# Tuning a minibinder against a GNAT acetyltransferase

The surface this minibinder covers lies on an acetyltransferase (GNAT) domain-containing protein from Bacillota. It centres on a hydrophobic patch where two strands each present a phenylalanine, bordered by loops and helices that carry polar and charged groups.

Target sequence: MDISYKFATNEDLEFLVDMRIRDLKMFSNKKVDDKTIQNIREFYYSKIVKNECFTLLGISNNKVIATATIYYYDILLSNENSKGKVGQITNVWVSEEFRKQGIAAYMIKRLINISRDNVGMICLNSSKDALKLYNKIGFIKKDNYLIYNL

Starting binder, 65 residues: SDEDEDEREAERKSLEKELRSYIRMLLKVMNAPDFKEYIKTPEGRARVRNLTVLIQIVLFEIEQL

Predicted structure:
Amino acid sequence: MDISYKFATNEDLEFLVDMRIRDLKMFSNKKVDDKTIQNIREFYYSKIVKNECFTLLGISNNKVIATATIYYYDILLSNENSKGKVGQITNVWVSEEFRKQGIAAYMIKRLINISRDNVGMICLNSSKDALKLYNKIGFIKKDNYLIYNL
Amino acid sequence: SDEDEDEREAERKSLEKELRSYIRMLLKVMNAPDFKEYIKTPEGRARVRNLTVLIQIVLFEIEQL
């Protein structure tokens, strides 16, 4: 099967919103309210026009069968990140029929490659099942990262 | 090896197809009857800028092969 790739543009905005809502529903039983949906749309629009959000779409037979997103944000500069910018990978998905063909690895490596000169590190939140994939690509676990839920 | 070169050539063709798609999109915007009005808007400039960035990204990727 031939897979073509494209980066999402403003024309794909509603697809990106739907993609994100679907991902959120996979990890929570709570409904995504209208305010959150509007804020997600504004996030994609703002980041796309600033060239700070790139979603790679894998397409087969005119259907999106794979996705991967990287978006950028600022943090305070440090020795570990002298550029003060982070790339966050999210929305990584491959349709079941297309899995185990290296598609996710290809897309993630492309996102890393295009971001390399713009960010000082790239991070993500991994599912347990994806840890082997990310470790093989070169991601490492960062200990002592703490959150306070509000 | 011959297998590695075949994989590089397949990726090159895929990236070239992707490049052609972005160029086609940009030309459609620039050739539209309303382009002069469109480019005066922030939205119009952002769309053209985004397409040019994608073109530059794919050219960079092709150069890395």

The binder's third helix crosses the patch, placing Val53, Leu54 and Ile57 over the target's Phe7, Phe54 and Ile114. Its first helix runs beside the target's Tyr5 and Lys6. At the edges, binder Glu18 and Glu61 form salt bridges with target Arg110, and binder Arg47 pairs with target Glu11.

All structures and binding effects here are computed, so experiments might tell a different story. Each step makes one or two substitutions in the baseline, meaning the best design so far.

## Step 1

What happens when the binder's Ile57 changes to Leu and Phe60 to Asn?

Prediction: Computed binding is about the same, and the baseline stays. Leu57 keeps the isoleucine's contacts with target Phe54 and Ile114 but loses Phe7. Phe60 only grazes target Asn113, and Asn60 finds no lasting partner. A differently branched aliphatic side chain seems acceptable at position 57.

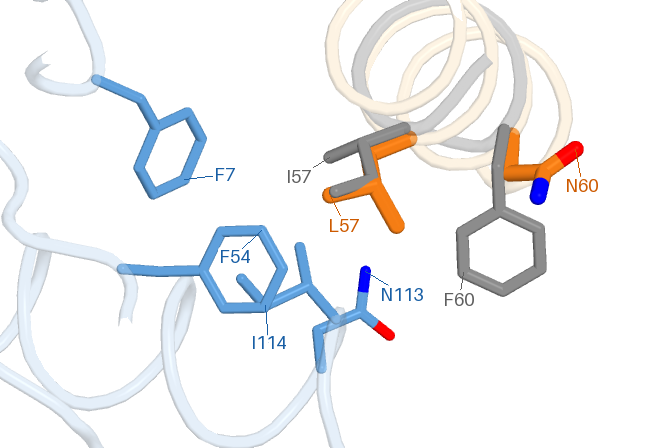
Ile57 to Leu and Phe60 to Asn, with old side chains gray, new ones orange, and target Phe7, Phe54, Asn113 and Ile114 blue. These views use one predicted model apiece and draw its polar contacts as dashes; a bond that most other predictions lack is treated as absent in the text.

## Step 2

How does the binder fare with Asn50 to Arg and Leu54 to Ser?

Prediction: It is predicted to bind worse, and the pair is dropped. Arg50 keeps the hydrogen bond to target Asn51, adds others to the backbone of Ala8, Ile48 and Cys53, and lies against Thr9, Ile48 and Phe54. Ser54, however, gives up the leucine's packing against target Phe7 and Phe54. A small polar residue over that patch may cost more than the arginine gains, though this step cannot separate them.

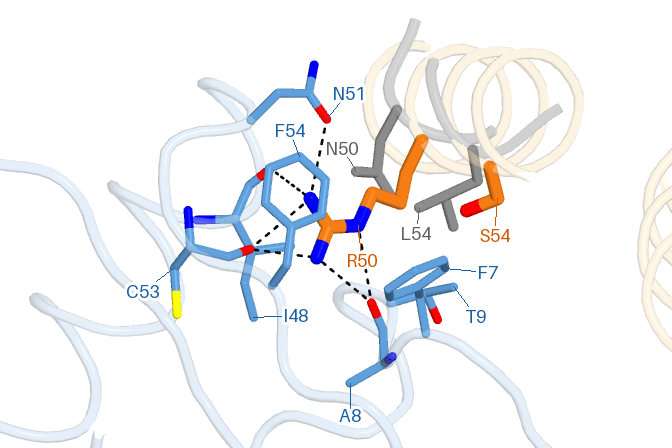
Asn50 to Arg and Leu54 to Ser, with target Phe7, Ala8, Thr9, Ile48, Asn51, Cys53 and Phe54.

## Step 3

What follows from changing binder Arg49 to Glu and Asn50 to Asp?

Prediction: Computed binding goes down sharply, so neither is kept. In the baseline, Asn50 hydrogen-bonds to target Asn51, which Arg49 just brushes. The variant cannot be placed reliably, so its contacts are unknown. The added negative charge may sit poorly near the target's backbone carbonyls.

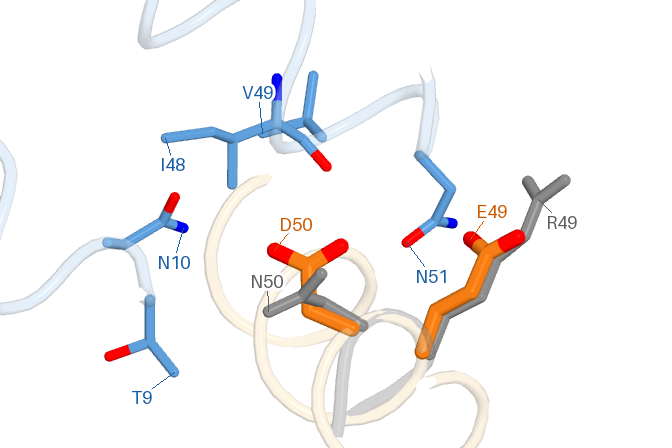
Arg49 to Glu and Asn50 to Asp, overlaid on the baseline pose near target Thr9, Asn10, Ile48, Val49 and Asn51.

## Step 4

What is the effect of Glu18 to Tyr in the binder's first helix?

Prediction: It is predicted to be very harmful and is discarded. Glu18 rests against target Tyr5 and Lys6 while pairing with Arg110. Tyrosine is bulkier and uncharged, so crowding or the missing salt bridge could be responsible, but there is no dependable model of the complex to inspect.

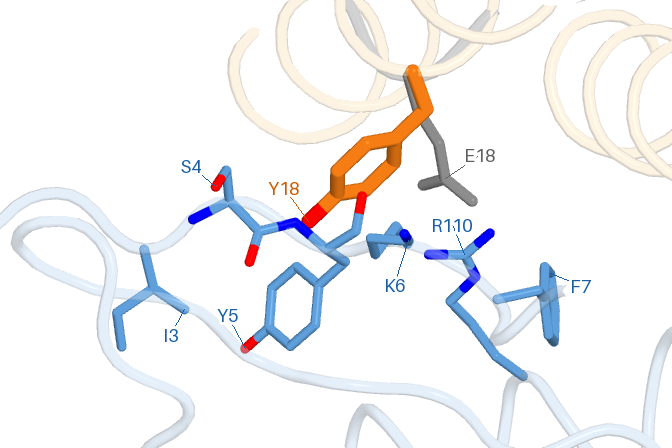
Glu18 to Tyr, overlaid on the baseline pose near target Tyr5, Lys6, Phe7 and Arg110.

## Step 5

What does Val58 to Tyr do in the binder's third helix?

Prediction: Predicted binding is greatly reduced, and valine stays. Val58 makes only glancing contact with target Arg110, and the variant's position on the target is uncertain. The contacts do not explain so large a loss; perhaps the ring has too little room.

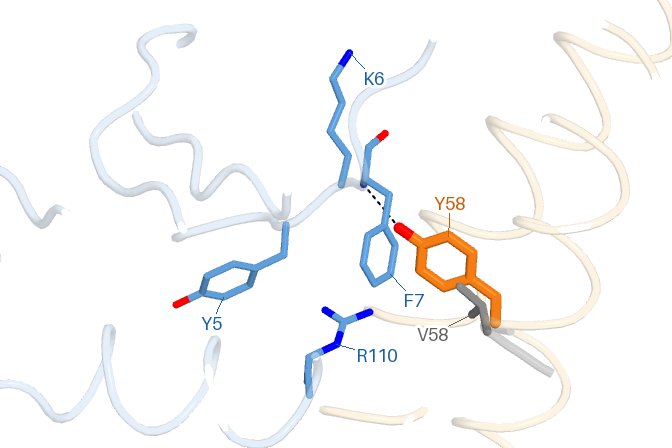
Val58 to Tyr, with target Tyr5, Lys6, Phe7 and Arg110.

## Step 6

How does the binder respond to Phe60 to Gly?

Prediction: The substitution is predicted to be harmless, but brings no gain and is not adopted. Removing the ring from the third helix costs only a faint contact with target Asn113. As in step 1, this side chain appears to contribute little.

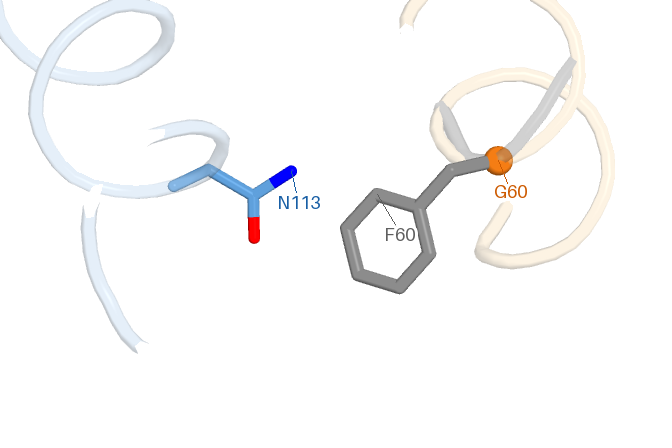
Phe60 to Gly, beside target Asn113.

## Step 7

What comes of changing Glu61 to Ile, near the binder's C-terminus?

Prediction: It is predicted to impair binding severely, so glutamate remains. Glu61 forms a salt bridge with target Arg110 and leans on Ile114. Isoleucine still touches the arginine but loses both the charge pairing and the Ile114 contact. A new hydrogen bond from binder Arg49 to the backbone of target Val49 does not compensate. The negative charge probably matters here.

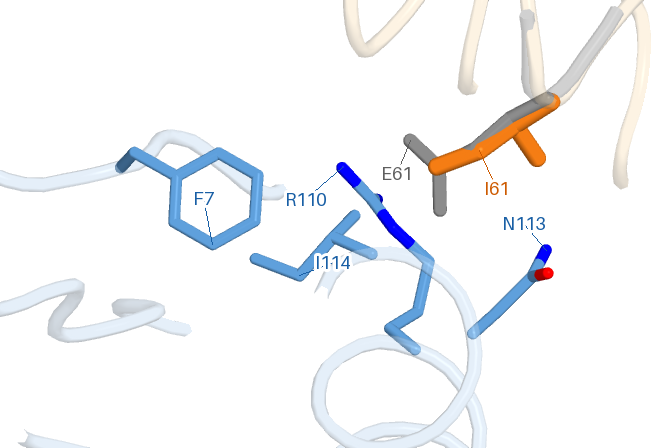
Glu61 to Ile, with target Phe7, Arg110, Asn113 and Ile114.

## Step 8

What if the binder takes Glu43 to Asp together with Ile57 to Tyr?

Prediction: Computed binding goes down, and the baseline holds. Asp43 turns a marginal contact with target Tyr45 into a hydrogen bond. Tyr57 keeps target Phe7 and Ile114, reaches Asn113 and hydrogen-bonds to Arg110, but leaves Phe54. Binder Glu61 also trades its contact with target Ile114 for a hydrogen bond to Asn113. The new polar contacts may not repay the lost hydrophobic ones, although neither substitution is tested alone.

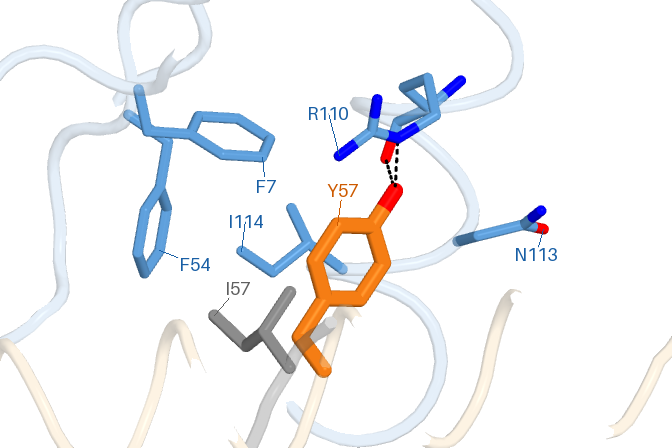
Ile57 to Tyr, with target Phe7, Phe54, Arg110, Asn113 and Ile114.

## Step 9

How does binder Glu18 to Val compare with the baseline?

Prediction: The variant is predicted to bind far worse and is set aside. It yields no trustworthy bound arrangement. Valine is much smaller than the tyrosine of step 4, yet neither can form a salt bridge with target Arg110, which points to lost charge as a shared cause.

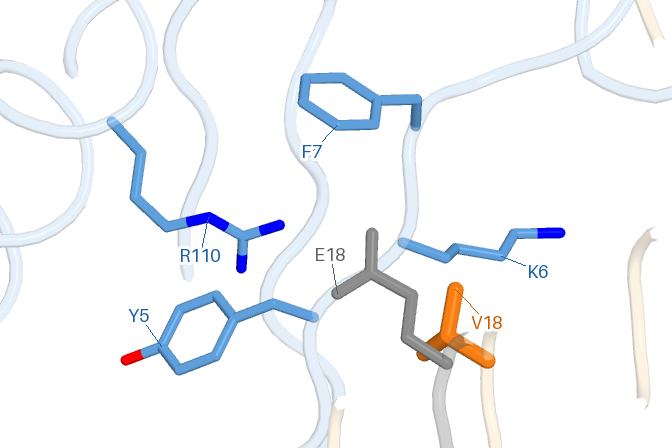
Glu18 to Val, with target Tyr5, Lys6, Phe7 and Arg110.

## Step 10

What results from Ala46 to Leu and Glu61 to Lys in the binder?

Prediction: Computed binding falls steeply, and both are rejected. Ala46 normally sits against target Val49, and Glu61 pairs with target Arg110; the variant's contacts cannot be assigned. Lysine would put like charges together, a plausible penalty given step 7, but the larger leucine could also contribute.

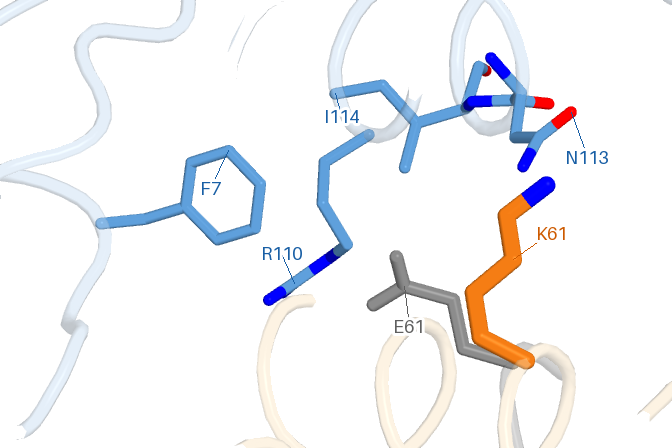
Glu61 to Lys, with target Phe7, Arg110, Asn113 and Ile114.

## Step 11

What is the outcome of binder Val53 to Arg?

Prediction: Predicted binding is essentially unchanged, and the baseline keeps valine. Both side chains lie against target Asn51 and Phe54. The arginine's aliphatic stem presumably stands in for valine while its charged tip stays in water.

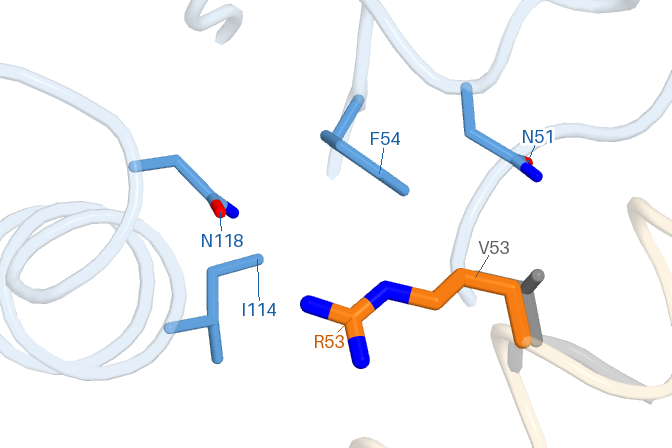
Val53 to Arg, with target Asn51, Phe54, Ile114 and Asn118.

## Step 12

What do Thr52 to Ile and Ile62 to Leu do to the binder?

Prediction: The pair is predicted to be harmless, without earning a place in the baseline. Neither of these third-helix positions has a persistent target contact before or after, which fits the lack of effect.

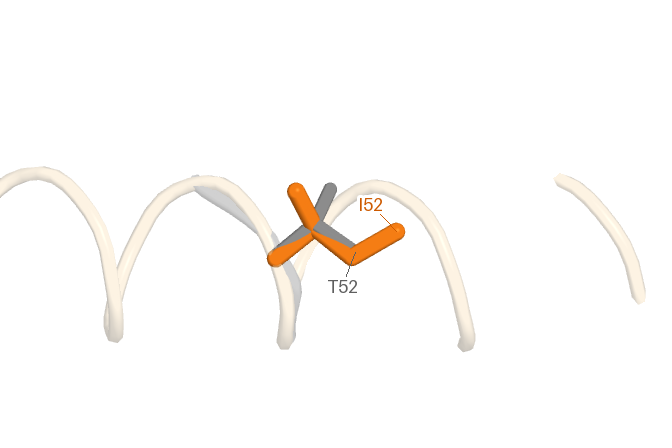
Thr52 to Ile, with no target residue near enough to draw.

## Step 13

How does changing binder Leu51 to Val turn out?

Prediction: Computed binding holds about level, and leucine stays. Leu51 only skims target Thr9, and the shorter valine loses that contact. The position seems peripheral to the interface.

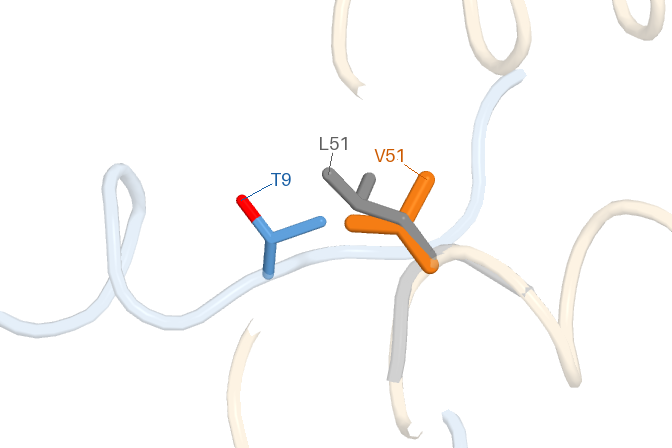
Leu51 to Val, beside target Thr9.

## Step 14

What is the effect of Arg47 to Tyr in the binder's third helix?

Prediction: It is predicted to improve binding, and Tyr47 enters the baseline. Arg47 lies against target Glu11 and forms a salt bridge with it. Tyrosine keeps the contact, replaces the bridge with a hydrogen bond, and also covers target Thr9. A flat, fairly rigid ring may fit this loop better than a flexible arginine does.

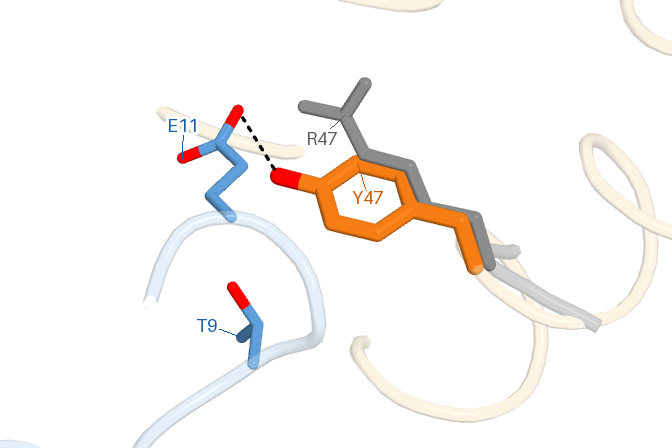
Arg47 to Tyr, with target Thr9 and Glu11.

## Step 15

With Tyr47 in place, what does binder Leu54 to Val do?

Prediction: It is predicted to be strongly harmful, so leucine is retained. Leu54 spans target Phe7 and Phe54, whereas valine reaches only Phe7. Binder Ile57 picks up contact with target Phe7 without rescuing the design. Like serine in step 2, valine seems too short to cover both rings, and it is also less suited to a helix than leucine.

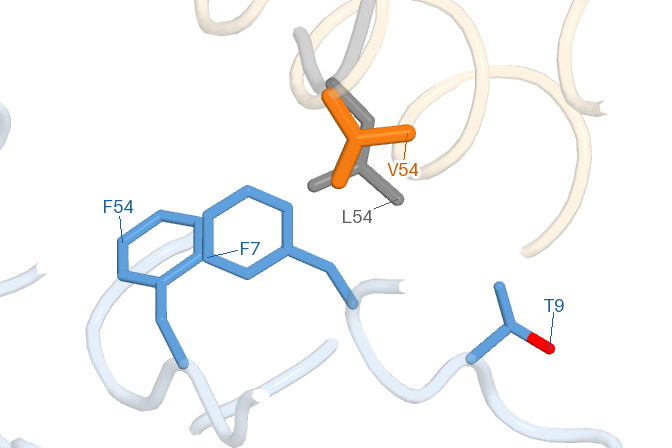
Leu54 to Val, with target Phe7, Thr9 and Phe54.

## Step 16

How does the binder fare with Ser14 to Ile and Asn50 to Arg?

Prediction: Computed binding goes up, and both join Tyr47 in the baseline. Ile14 settles against target Tyr5, which serine hardly reaches. Arg50 preserves the hydrogen bond to target Asn51, adds bonds to the backbone of Ala8 and Cys53, and lies along Thr9, Ile48 and Phe54. Binder Tyr47 also gains contact with target Asn10. Either substitution could drive the gain, but the result suggests that Ser54 is the liability in step 2.

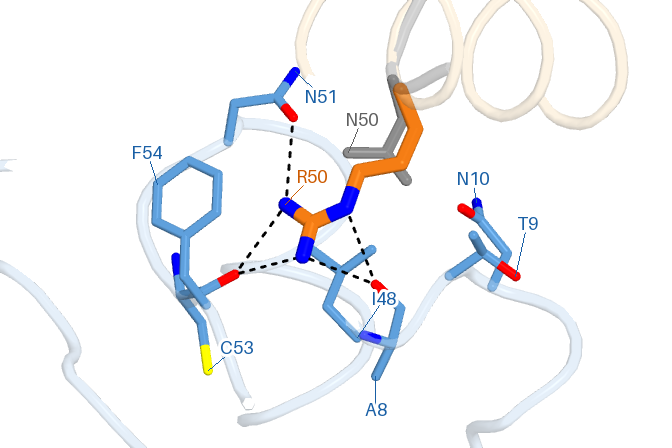
Asn50 to Arg, with target Ala8, Thr9, Asn10, Ile48, Asn51, Cys53 and Phe54.

## Step 17

What happens when binder Glu18 changes to Asn and Phe60 to Met?

Prediction: Predicted binding is reduced, and neither is carried forward. Asn18 hydrogen-bonds to target Arg110 and the backbone of Tyr5, but lacks the glutamate's salt bridge and packing. Met60 has no stable partner. Elsewhere, binder Tyr22 shifts its packing from target Lys6 to Phe7, binder Glu11 gains a hydrogen bond to target Tyr106, and binder Glu61 presses against target Arg110. Since position 60 tolerates other changes, the lost charge at 18 is the likelier cause.

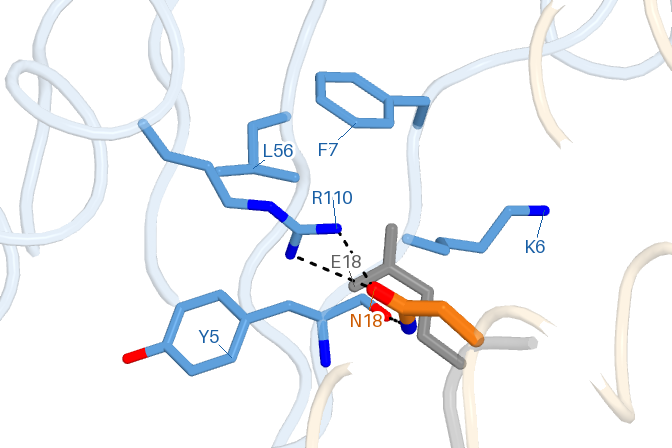
Glu18 to Asn, with target Tyr5, Lys6, Phe7, Leu56 and Arg110.

## The resulting design

The best design comes from step 16. It carries Ser14 to Ile, Arg47 to Tyr and Asn50 to Arg, has a confidently modelled interface, and is predicted to bind far better than the start.

Final binder: SDEDEDEREAERKILEKELRSYIRMLLKVMNAPDFKEYIKTPEGRAYVRRLTVLIQIVLFEIEQL

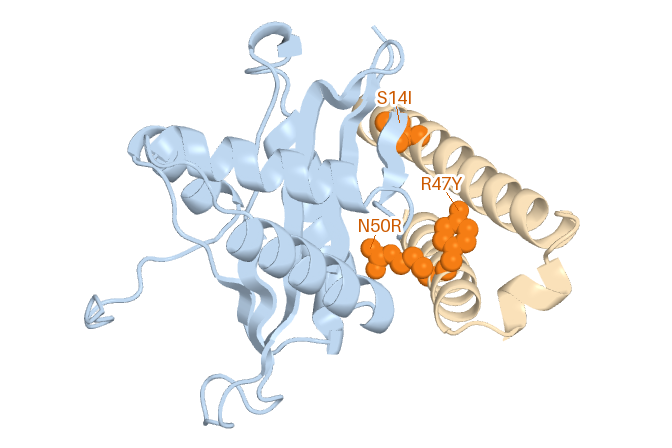
The final complex, with the target pale blue, the binder pale orange and the substituted side chains as orange spheres.

## What this target wants

At the centre, the predictions favor aliphatic side chains over the target's Phe7, Phe54 and Ile114. Binder position 54 does best with leucine, which reaches both rings, while 57 appears to accept isoleucine or leucine, and 53 takes valine or arginine.

Around that patch, they favor glutamates at binder positions 18 and 61, both paired with target Arg110, and tyrosine at 47 along the target loop from Thr9 to Glu11. Binder Ile14 and Arg50 are favored as a pair, one covering target Tyr5 and the other offering hydrogen bonds to the target's backbone. The changes tried at binder positions 51, 52, 60 and 62 seem to matter little.

The predictions argue against removing either negative charge beside target Arg110, shortening binder Leu54, placing tyrosine at 58, or making 49 and 50 both acidic. Extra hydrogen bonds are not expected to help when they come at the cost of the central packing or those salt bridges.